# Reviewing a minibinder against an HxlR-family regulator

The binder covers a mostly helical surface on a bacterial transcriptional regulator of the HxlR family. Exposed nonpolar side chains run across neighboring helices and a connecting loop, with acidic residues among and beside them. The 65-residue minibinder lays two helices over this surface.

Target sequence: MIKENLKKFELIEDCPVRSVLDRVGDKWSILVITILGECGTLRFNELNAVIGTISQKMLTVTLKTLEADGLISRKIYPQVPPRVEYSLTPLGESLLPAMSLLVDWALKNMPAIQASRKEYSQRKVLV

Starting binder sequence: MSEREREKAEFLERMGRFMAEAIRRRIAEARANGLDEPEARAEIRERKRRSEPRMAVLYELMQDQ

The predicted pose of the binder on its target:
């Protein structure tokens, strides 16, 4: 079962699993996905304002990547000036529980990780 | 109040503003789509329940170092 699934992934040229894992490892992608999950549909300037620490260039790249992966949608309303809105797709919505599990694990286990880091550093000083 | 505590409070206030607007929009959409009031309230309760772990994600990621 596991061996057959790994073989299947090796045969997929553009592996969707890799694309999703790359997004979970990207701070800006996680922030955008999570903010859209909490706030619903937002405009570019609203996303930029909520995050506060992202450059407009980086937010543009992040949004394009997420749209290309099918995790968010971009909608243009015919207005003067045009209104551009971003929201999670159903696929993007389905990613949120998986991301929450990783955060829960990190929060639960960070004290043990920090203790291990301290132990390692103290051993290194004495040697 | 430390600078980090102030930054956290400001972030949560920004999030609260946008979340309140999102709730207002969903209620208006529910009414426009004929959803009755108990269904709209149930949707809001479920969204609130899902919000807590996602706020933890946002809080951790907004921390510098």
């Amino acid at each position: 079962m596991i061996k057959e699934n790994l073989k299947k992934f090796e045969l997929i040229e553009d592996c969707p699993v890799r694309s999703v894992l790359d997004r979970v490892g990207d701070k800006w992608s996680i922030l955008v996905i999570t903010i859209l999950g909490e706030c619903g549909t937002l405009r570019f300037n609203e996303l930029n304002a909520v995050i506060g620490t992202i450059s407009q260039k980086m937010l543009t790249v992040t949004l394009k990547t997420l749209e290309a992966d099918g995790l968010i949608s971009r909608k243009i309303y015919p207005q003067v000036p045009p209104r551009v809105e971003y929201s999670l797709t159903p696929l993007g919505e389905s990613l949120l529980p998986a991301m929450s599990l990783l955060v829960d694990w990190a929060l639960k286990n960070m004290p043990a990780i920090q203790a291990s880091r301290k132990e390692y550093s103290q051993r290194k000083v004495l040697v | 109040m430390s600078e980090r505590e102030r930054e956290k409070a400001e972030f949560l206030e920004r999030m609260g503003r946008f979340m309140a607007e999102a709730i207002r929009r969903r209620i208006a959409e529910a009414r426009a789509n004929g959803l009755d009031e108990p269904e709209a309230r149930a949707e809001i309760r479920e969204r609130k329940r899902r919000s807590e772990p996602r706020m933890a994600v946002l809080y951790e990621l907004m921390q510098d170092q």

The binder's first helix covers target Cys39, Leu42 and Val50. Its second runs from target Ser100 and Val103 toward Ile30 and Leu31, and both helices meet target Glu38.

All structures and outcomes here come from computation, not experiment. Each candidate is made from the current lead, the best design so far, and compared with it.

## Ser51Asn, Arg54Leu and Leu58Ala

In the starting binder, Ser51 hydrogen-bonds to target Glu38, Arg54 lies against target Glu38 and Leu96, and Leu58 meets target Thr34 and Ile35. After these changes, predicted affinity is higher, and this candidate becomes the current lead.

Leu54 settles against target Leu96, Met99 and Ser100, while Asn51 and Ala58 make only glancing contact. Binder Arg47 gains a salt bridge to target Glu93, and binder Arg26 and Arg50 gain hydrogen bonds to target Gly37 and Ser100, respectively. Leucine plausibly suits its largely nonpolar patch, though no single change can be credited.

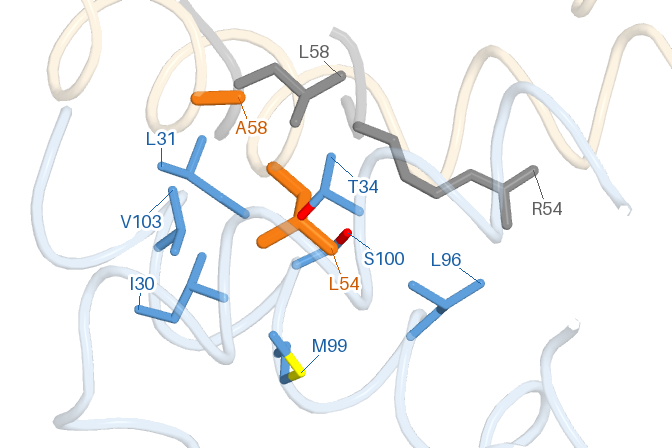
Arg54Leu and Leu58Ala near target Thr34, Leu96 and Met99, with old side chains gray, new ones orange and target residues blue. Here and below, any dashes link polar atoms that lie close in one sampled model; some don't hold up in repeat predictions, and the text doesn't count them.

## Arg47Asn, Pro53Asn and Met62Trp

Arg47 bonds with target Gly37 and Glu93, Pro53 rests on target Val103 and Asp104, and Met62 meets target Ile51. In this variant, the modelled interaction is greatly weakened, and the lead stands. No reliable bound arrangement emerges, so a lost salt bridge or an oversized tryptophan is only a possible cause.

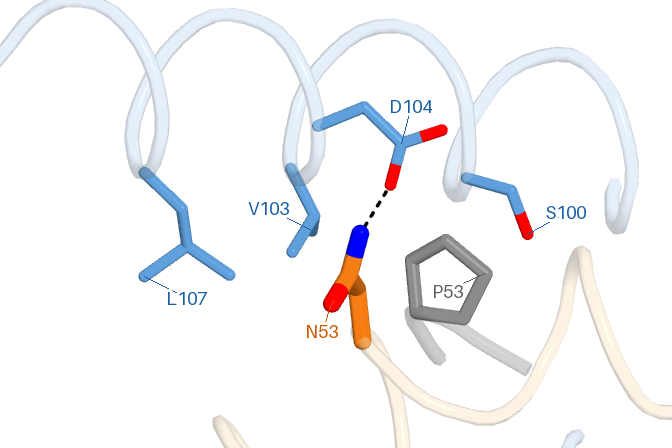
Pro53Asn beside target Ser100, Val103 and Asp104.

## Arg14Gln, Phe18Leu and Ala22Arg

Arg14 hydrogen-bonds to the target backbone at Ala49 and Val50. Phe18 covers target Cys39, Leu42, Glu46 and Val50, and Ala22 adjoins the same cysteine. For binding, these changes are predicted to make the candidate far inferior to the current lead. Its placement is uncertain, and disturbing neighboring contacts together may undo the first helix's fit.

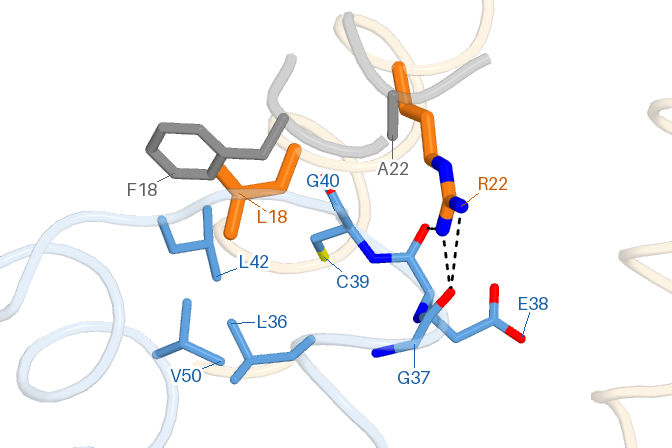
Phe18Leu and Ala22Arg near target Cys39, Leu42 and Val50.

## Phe18Leu

Here the only change is to Phe18, whose ring spans target Cys39, Leu42, Glu46 and Val50. Predicted affinity is compromised, so phenylalanine stays. Leu18 keeps target Glu46 and Val50 but loses Cys39 and Leu42, and gains elsewhere with target Thr34 and Thr41 do not compensate. The smaller side chain seems unable to cover the whole patch.

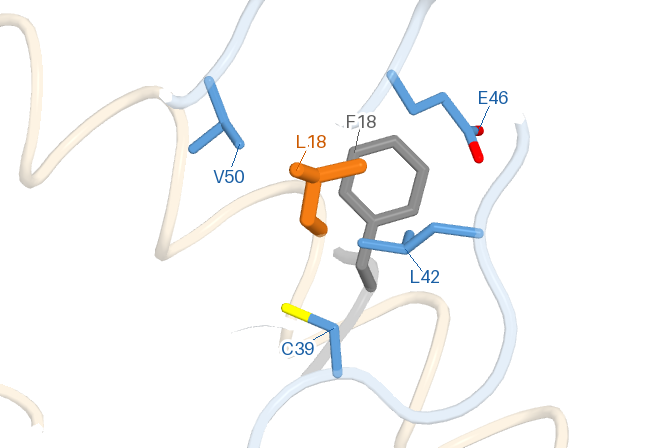
Phe18Leu against target Cys39, Leu42, Glu46 and Val50.

## Phe18Lys and Met19Asp

Charges replace Phe18, on the patch around target Leu42, and Met19, which leans on target Glu38. Per the model, binding moves sharply downward from the current lead. The candidate has no dependable placement. Lysine probably suits the nonpolar patch poorly, and aspartate may repel target Glu38.

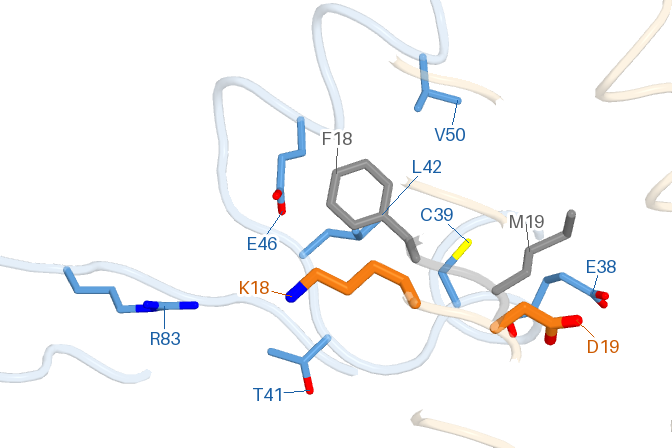
Phe18Lys and Met19Asp near target Glu38, Leu42 and Glu46.

## Met19Phe, Arg50Gln and Leu54Tyr

Met19 touches target Glu38, the backbone of Arg50 bonds to target Ser100, and Leu54 sits on target Leu96, Met99 and Ser100. After these changes, computed affinity is much lower, and none is kept. The complex is too uncertain to interpret, although the new rings could crowd the interface.

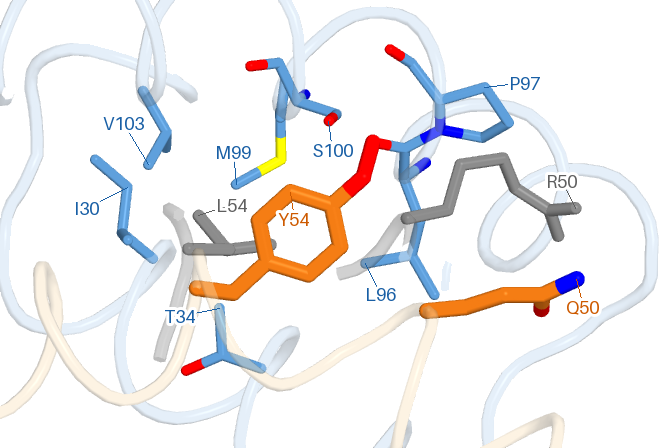
Leu54Tyr and Arg50Gln near target Leu96, Met99 and Ser100.

## Met15Ser

Met15 reaches across target Glu38, Cys39 and Val50. In the serine variant, the predicted interaction is weakened, so methionine stays. Ser15 only grazes target Val50. Binder Phe18 also shifts its contact from target Cys39 to Ala49, and binder Pro53 loses target Val103 and Asp104. This suggests that methionine helps seat both helices.

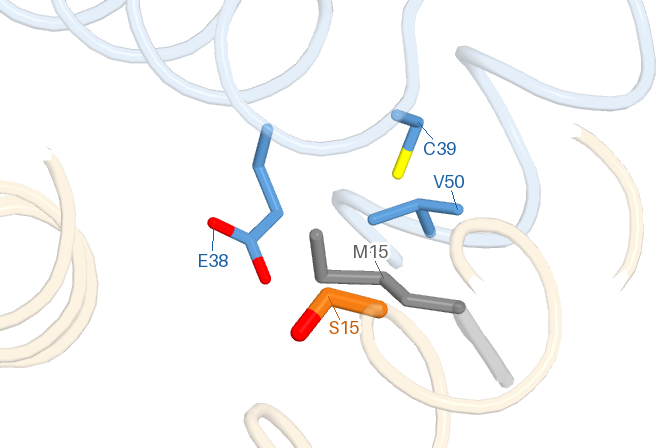
Met15Ser beside target Glu38, Cys39 and Val50.

## Met19Leu, Ala22Ile and Pro53His

Met19 contacts target Glu38, Ala22 target Cys39, and Pro53 target Val103 and Asp104. As a binder, this candidate is expected to be much inferior to the current lead. No trustworthy contacts are available to explain why, but positions 22 and 53 may have little room for larger side chains.

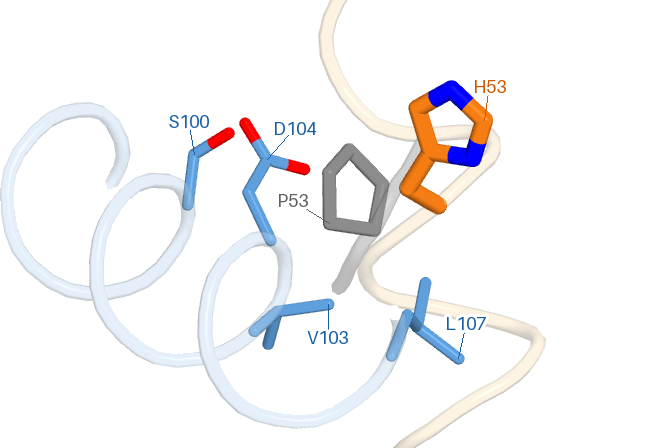
Pro53His near target Val103, Asp104 and Leu107.

## Phe18Tyr and Met62Phe

Phe18 occupies the patch around target Leu42, and Met62 touches target Ile51. Computed affinity for this pair is compromised, leaving the lead unchanged. Tyr18 keeps the same partners, and Phe62 adds target Thr53 to Ile51, so the contacts do not explain the loss.

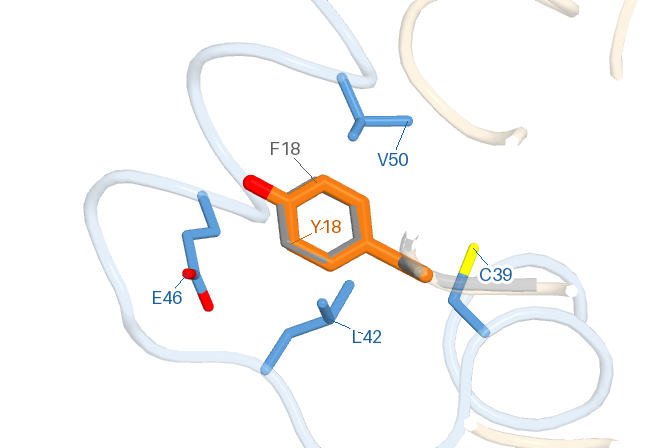
Phe18Tyr against target Cys39, Leu42, Glu46 and Val50.

## Arg26Lys, Asn51Ser and Ala58Leu

Arg26 hydrogen-bonds to the backbone of target Gly37. Asn51 skims target Glu38, Leu96 and Ser100, and Ala58 brushes target Leu31 and Thr34. Modelled binding moves far downward from the current lead, with no clear docking arrangement. Two changes merely restore starting residues, so either Arg26 may matter or those residues may fit poorly alongside binder Leu54.

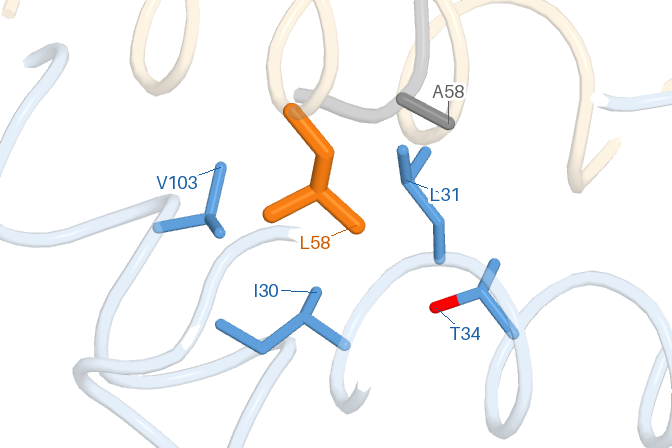
Ala58Leu near target Ile30, Leu31 and Thr34.

## Phe18Thr, Arg47Lys and Lys48Met

Phe18 covers the target's Leu42 patch, Arg47 bonds with target Gly37 and Glu93, and Lys48 has no consistent partner. After these changes, predicted affinity is far lower, and the candidate is dropped. It cannot be placed reliably, though losing the ring and arginine's branched hydrogen-bonding group could both contribute.

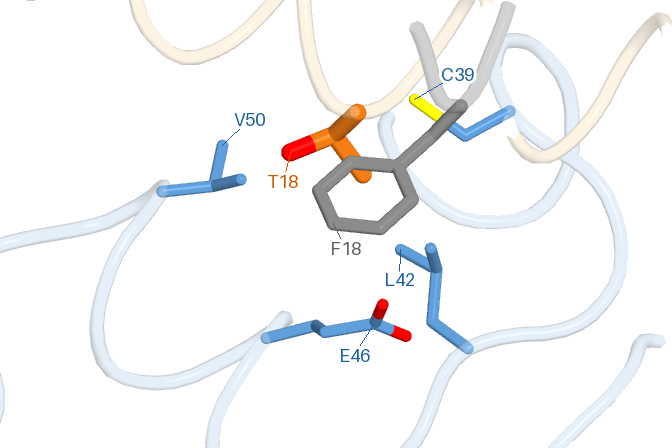
Phe18Thr facing target Cys39, Leu42 and Val50.

## Phe18Asn and Arg50Leu

Phe18 lies on that same patch, while Arg50 bonds through its backbone to target Ser100. In this variant, the computed interaction is severely weakened, and the lead holds. The bound geometry is unresolved, but a small polar amide is probably a poor substitute for the ring.

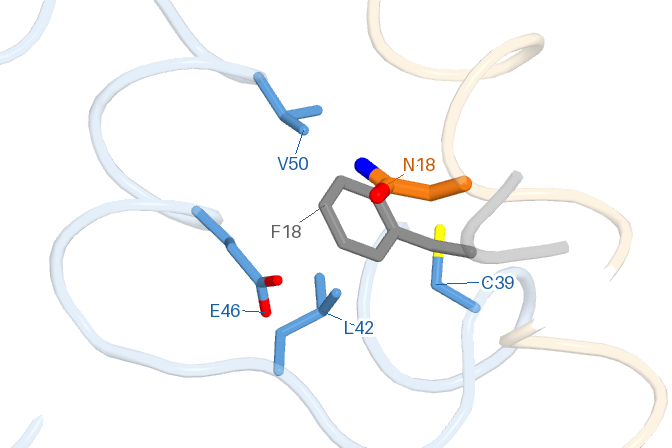
Phe18Asn facing target Cys39, Leu42 and Val50.

## Lys8Leu, Met15Leu and Phe18Leu

Lys8 makes no lasting contact, while Met15 and Phe18 share target Cys39 and Val50. In predicted binding, these changes leave the candidate inferior to the current lead. Leu15 meets target Ile35 and Val50, Leu18 meets target Leu42, Glu46 and Val50, and Leu8 remains unengaged. None reaches target Cys39, suggesting that shape matters here as well as nonpolar character.

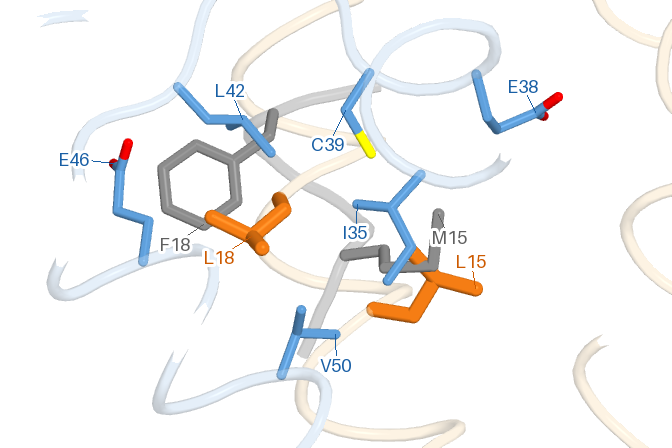
Phe18Leu and Met15Leu near target Ile35, Cys39 and Val50.

## Ala9Glu and Met62Ile

Ala9 has no regular target partner, and Met62 rests on target Ile51. Predicted affinity is improved, and both changes enter the lead. Ile62 keeps target Ile51 and adds Leu31, while Glu9 finds no stable contact. A compact branched side chain bridging these nonpolar residues is the likelier explanation, although the changes are not tested separately.

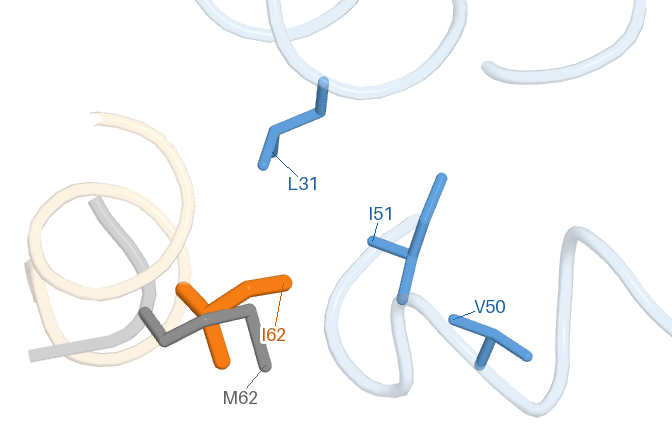
Met62Ile beside target Leu31, Val50 and Ile51.

## Leu61Ile

Leu61 lies against target Lys27, Ile30 and Leu31, and its backbone hydrogen-bonds to that lysine. Per the model, binding moves upward, and the change is carried forward.

Ile61 keeps those neighbors without the backbone bond. Binder Gln65 now hydrogen-bonds to target Lys27, and binder Pro53 gains target Ser100. Branching closer to the backbone may adjust how the whole helix sits.

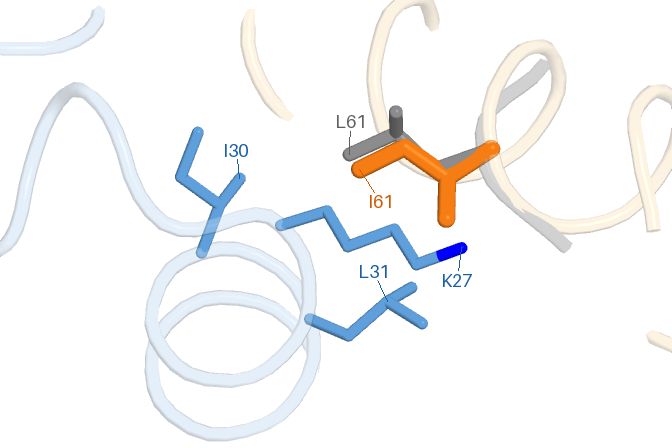
Leu61Ile against target Lys27, Ile30 and Leu31.

## Met15Arg, Met19Lys and Arg25Tyr

Met15 now contacts target Ile35, Glu38, Cys39 and Val50. Met19 touches target Glu38, and Arg25 just reaches target Thr41. After these changes, expected affinity is much lower, and the lead stays. No convincing complex forms in the model. Putting a charge in Met15's largely nonpolar surroundings is one plausible cause.

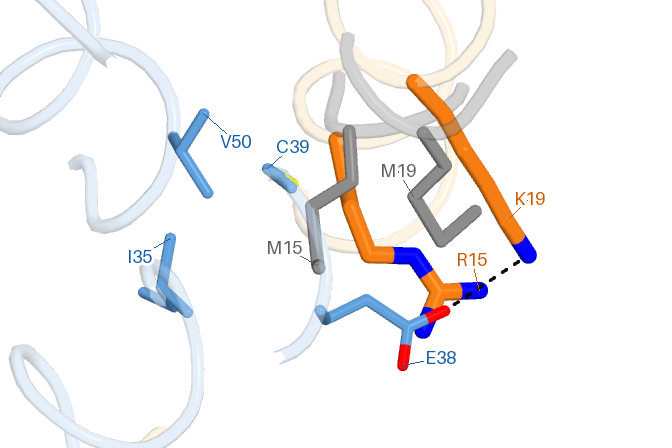
Met15Arg and Met19Lys near target Ile35, Glu38 and Cys39.

## Arg50Tyr and Pro53Leu

Arg50 touches target Pro97 and bonds to target Ser100, while Pro53 fits against target Ser100, Val103 and Asp104. In this variant, the predicted interaction is greatly weakened, and neither change is kept. The binder's position is doubtful. Proline may supply a compact shape or a useful backbone geometry, but its effect is not isolated.

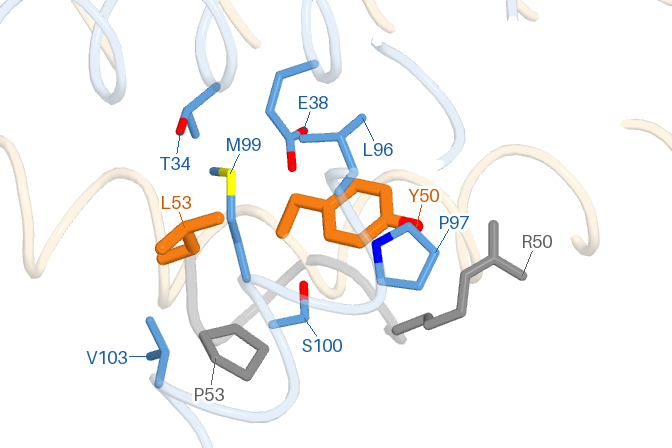
Pro53Leu and Arg50Tyr near target Pro97, Ser100 and Val103.

## Glu10Arg, Met19Lys and Val57Leu

Glu10 lacks a steady partner, Met19 leans on target Glu38, and Val57 touches target Val103. For binding, these changes are predicted to make the candidate superior, and it becomes the current lead.

Lys19 still lies along target Glu38 and adds a salt bridge to it. Leu57 reaches target Ile30 as well as Val103, Arg10 stays unengaged, and binder Met55 loses target Thr34. Charge pairing and longer nonpolar reach may both help. The result also suggests that the earlier candidate with Met19Lys suffers from its other changes.

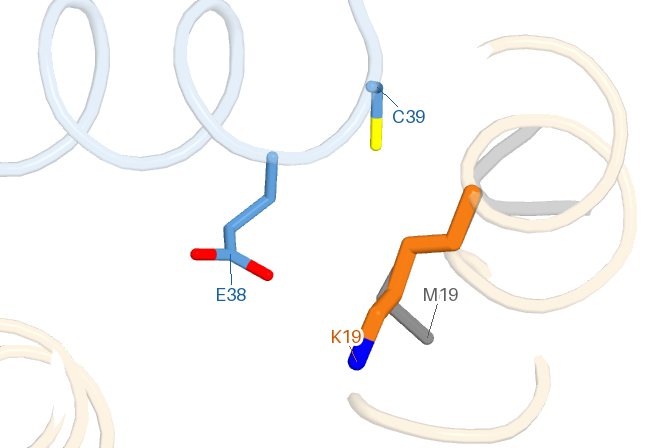
Met19Lys beside target Glu38 and Cys39.

## Met15Trp, Lys19Asn and Asn51Trp

Met15 covers target Glu38, Cys39 and Val50, and Lys19 pairs with that glutamate. Asn51 lightly contacts target Glu38, Leu96, Pro97 and Ser100. Computed binding moves steeply downward from the current lead. The candidate has no credible placement, perhaps because the tryptophans crowd the interface while asparagine gives up the salt bridge.

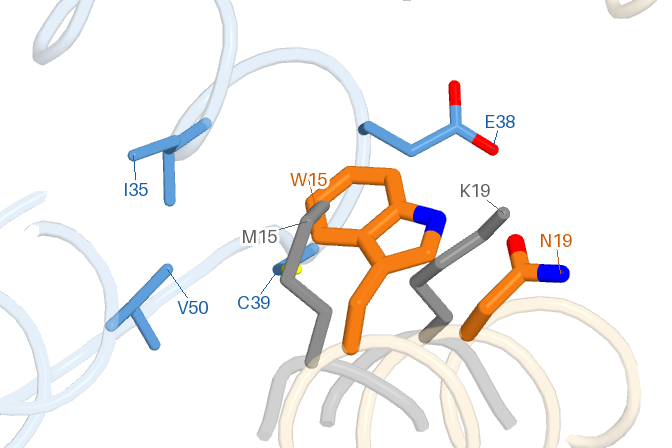
Met15Trp and Lys19Asn near target Glu38, Cys39 and Val50.

## The resulting design

The best design carries Ala9Glu, Glu10Arg, Met19Lys, Ser51Asn, Arg54Leu, Val57Leu, Leu58Ala, Leu61Ile and Met62Ile. Its predicted binding is far better than the starting binder's, and its interface is modelled with confidence.

Final binder sequence: MSEREREKERFLERMGRFKAEAIRRRIAEARANGLDEPEARAEIRERKRRNEPLMALAYEIIQDQ

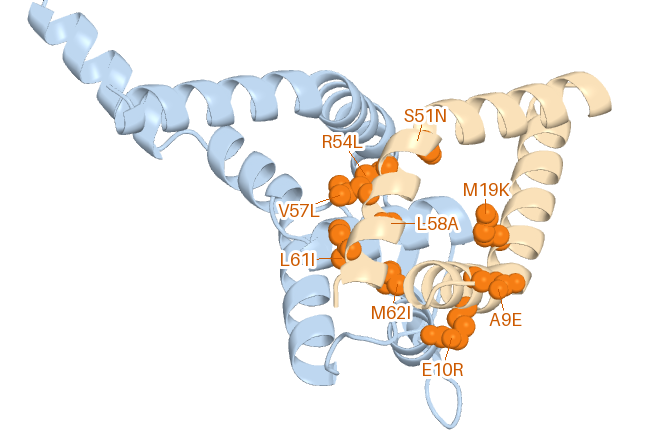
The whole final complex, with the target pale blue, the binder pale orange and side chains that differ from the start as orange spheres.

## What the predictions favor

On the binder's first helix, the predictions favor flexible, nonpolar Met15 and aromatic Phe18 over target Cys39 and Val50, and a single-change candidate supports each. The best design pairs Lys19 with target Glu38 and keeps position 22 small.

On the second helix, they favor aliphatic side chains: Leu54 near target Met99, Leu57 between target Ile30 and Val103, and Ile61 and Ile62 around target Leu31. Of these, only Ile61 is tested alone. Binder arginines supply polar contacts, Arg14 with the backbone of target Ala49 and Val50, and Arg26 and Arg47 with target Gly37 and Glu93.

The predictions argue against shrinking binder residues 15 or 18. They also disfavor charges at those positions, replacing Pro53 or the interface arginines, and large side chains at 22 and 51 or rings at 54 and 62, though these cautions rest on combined changes.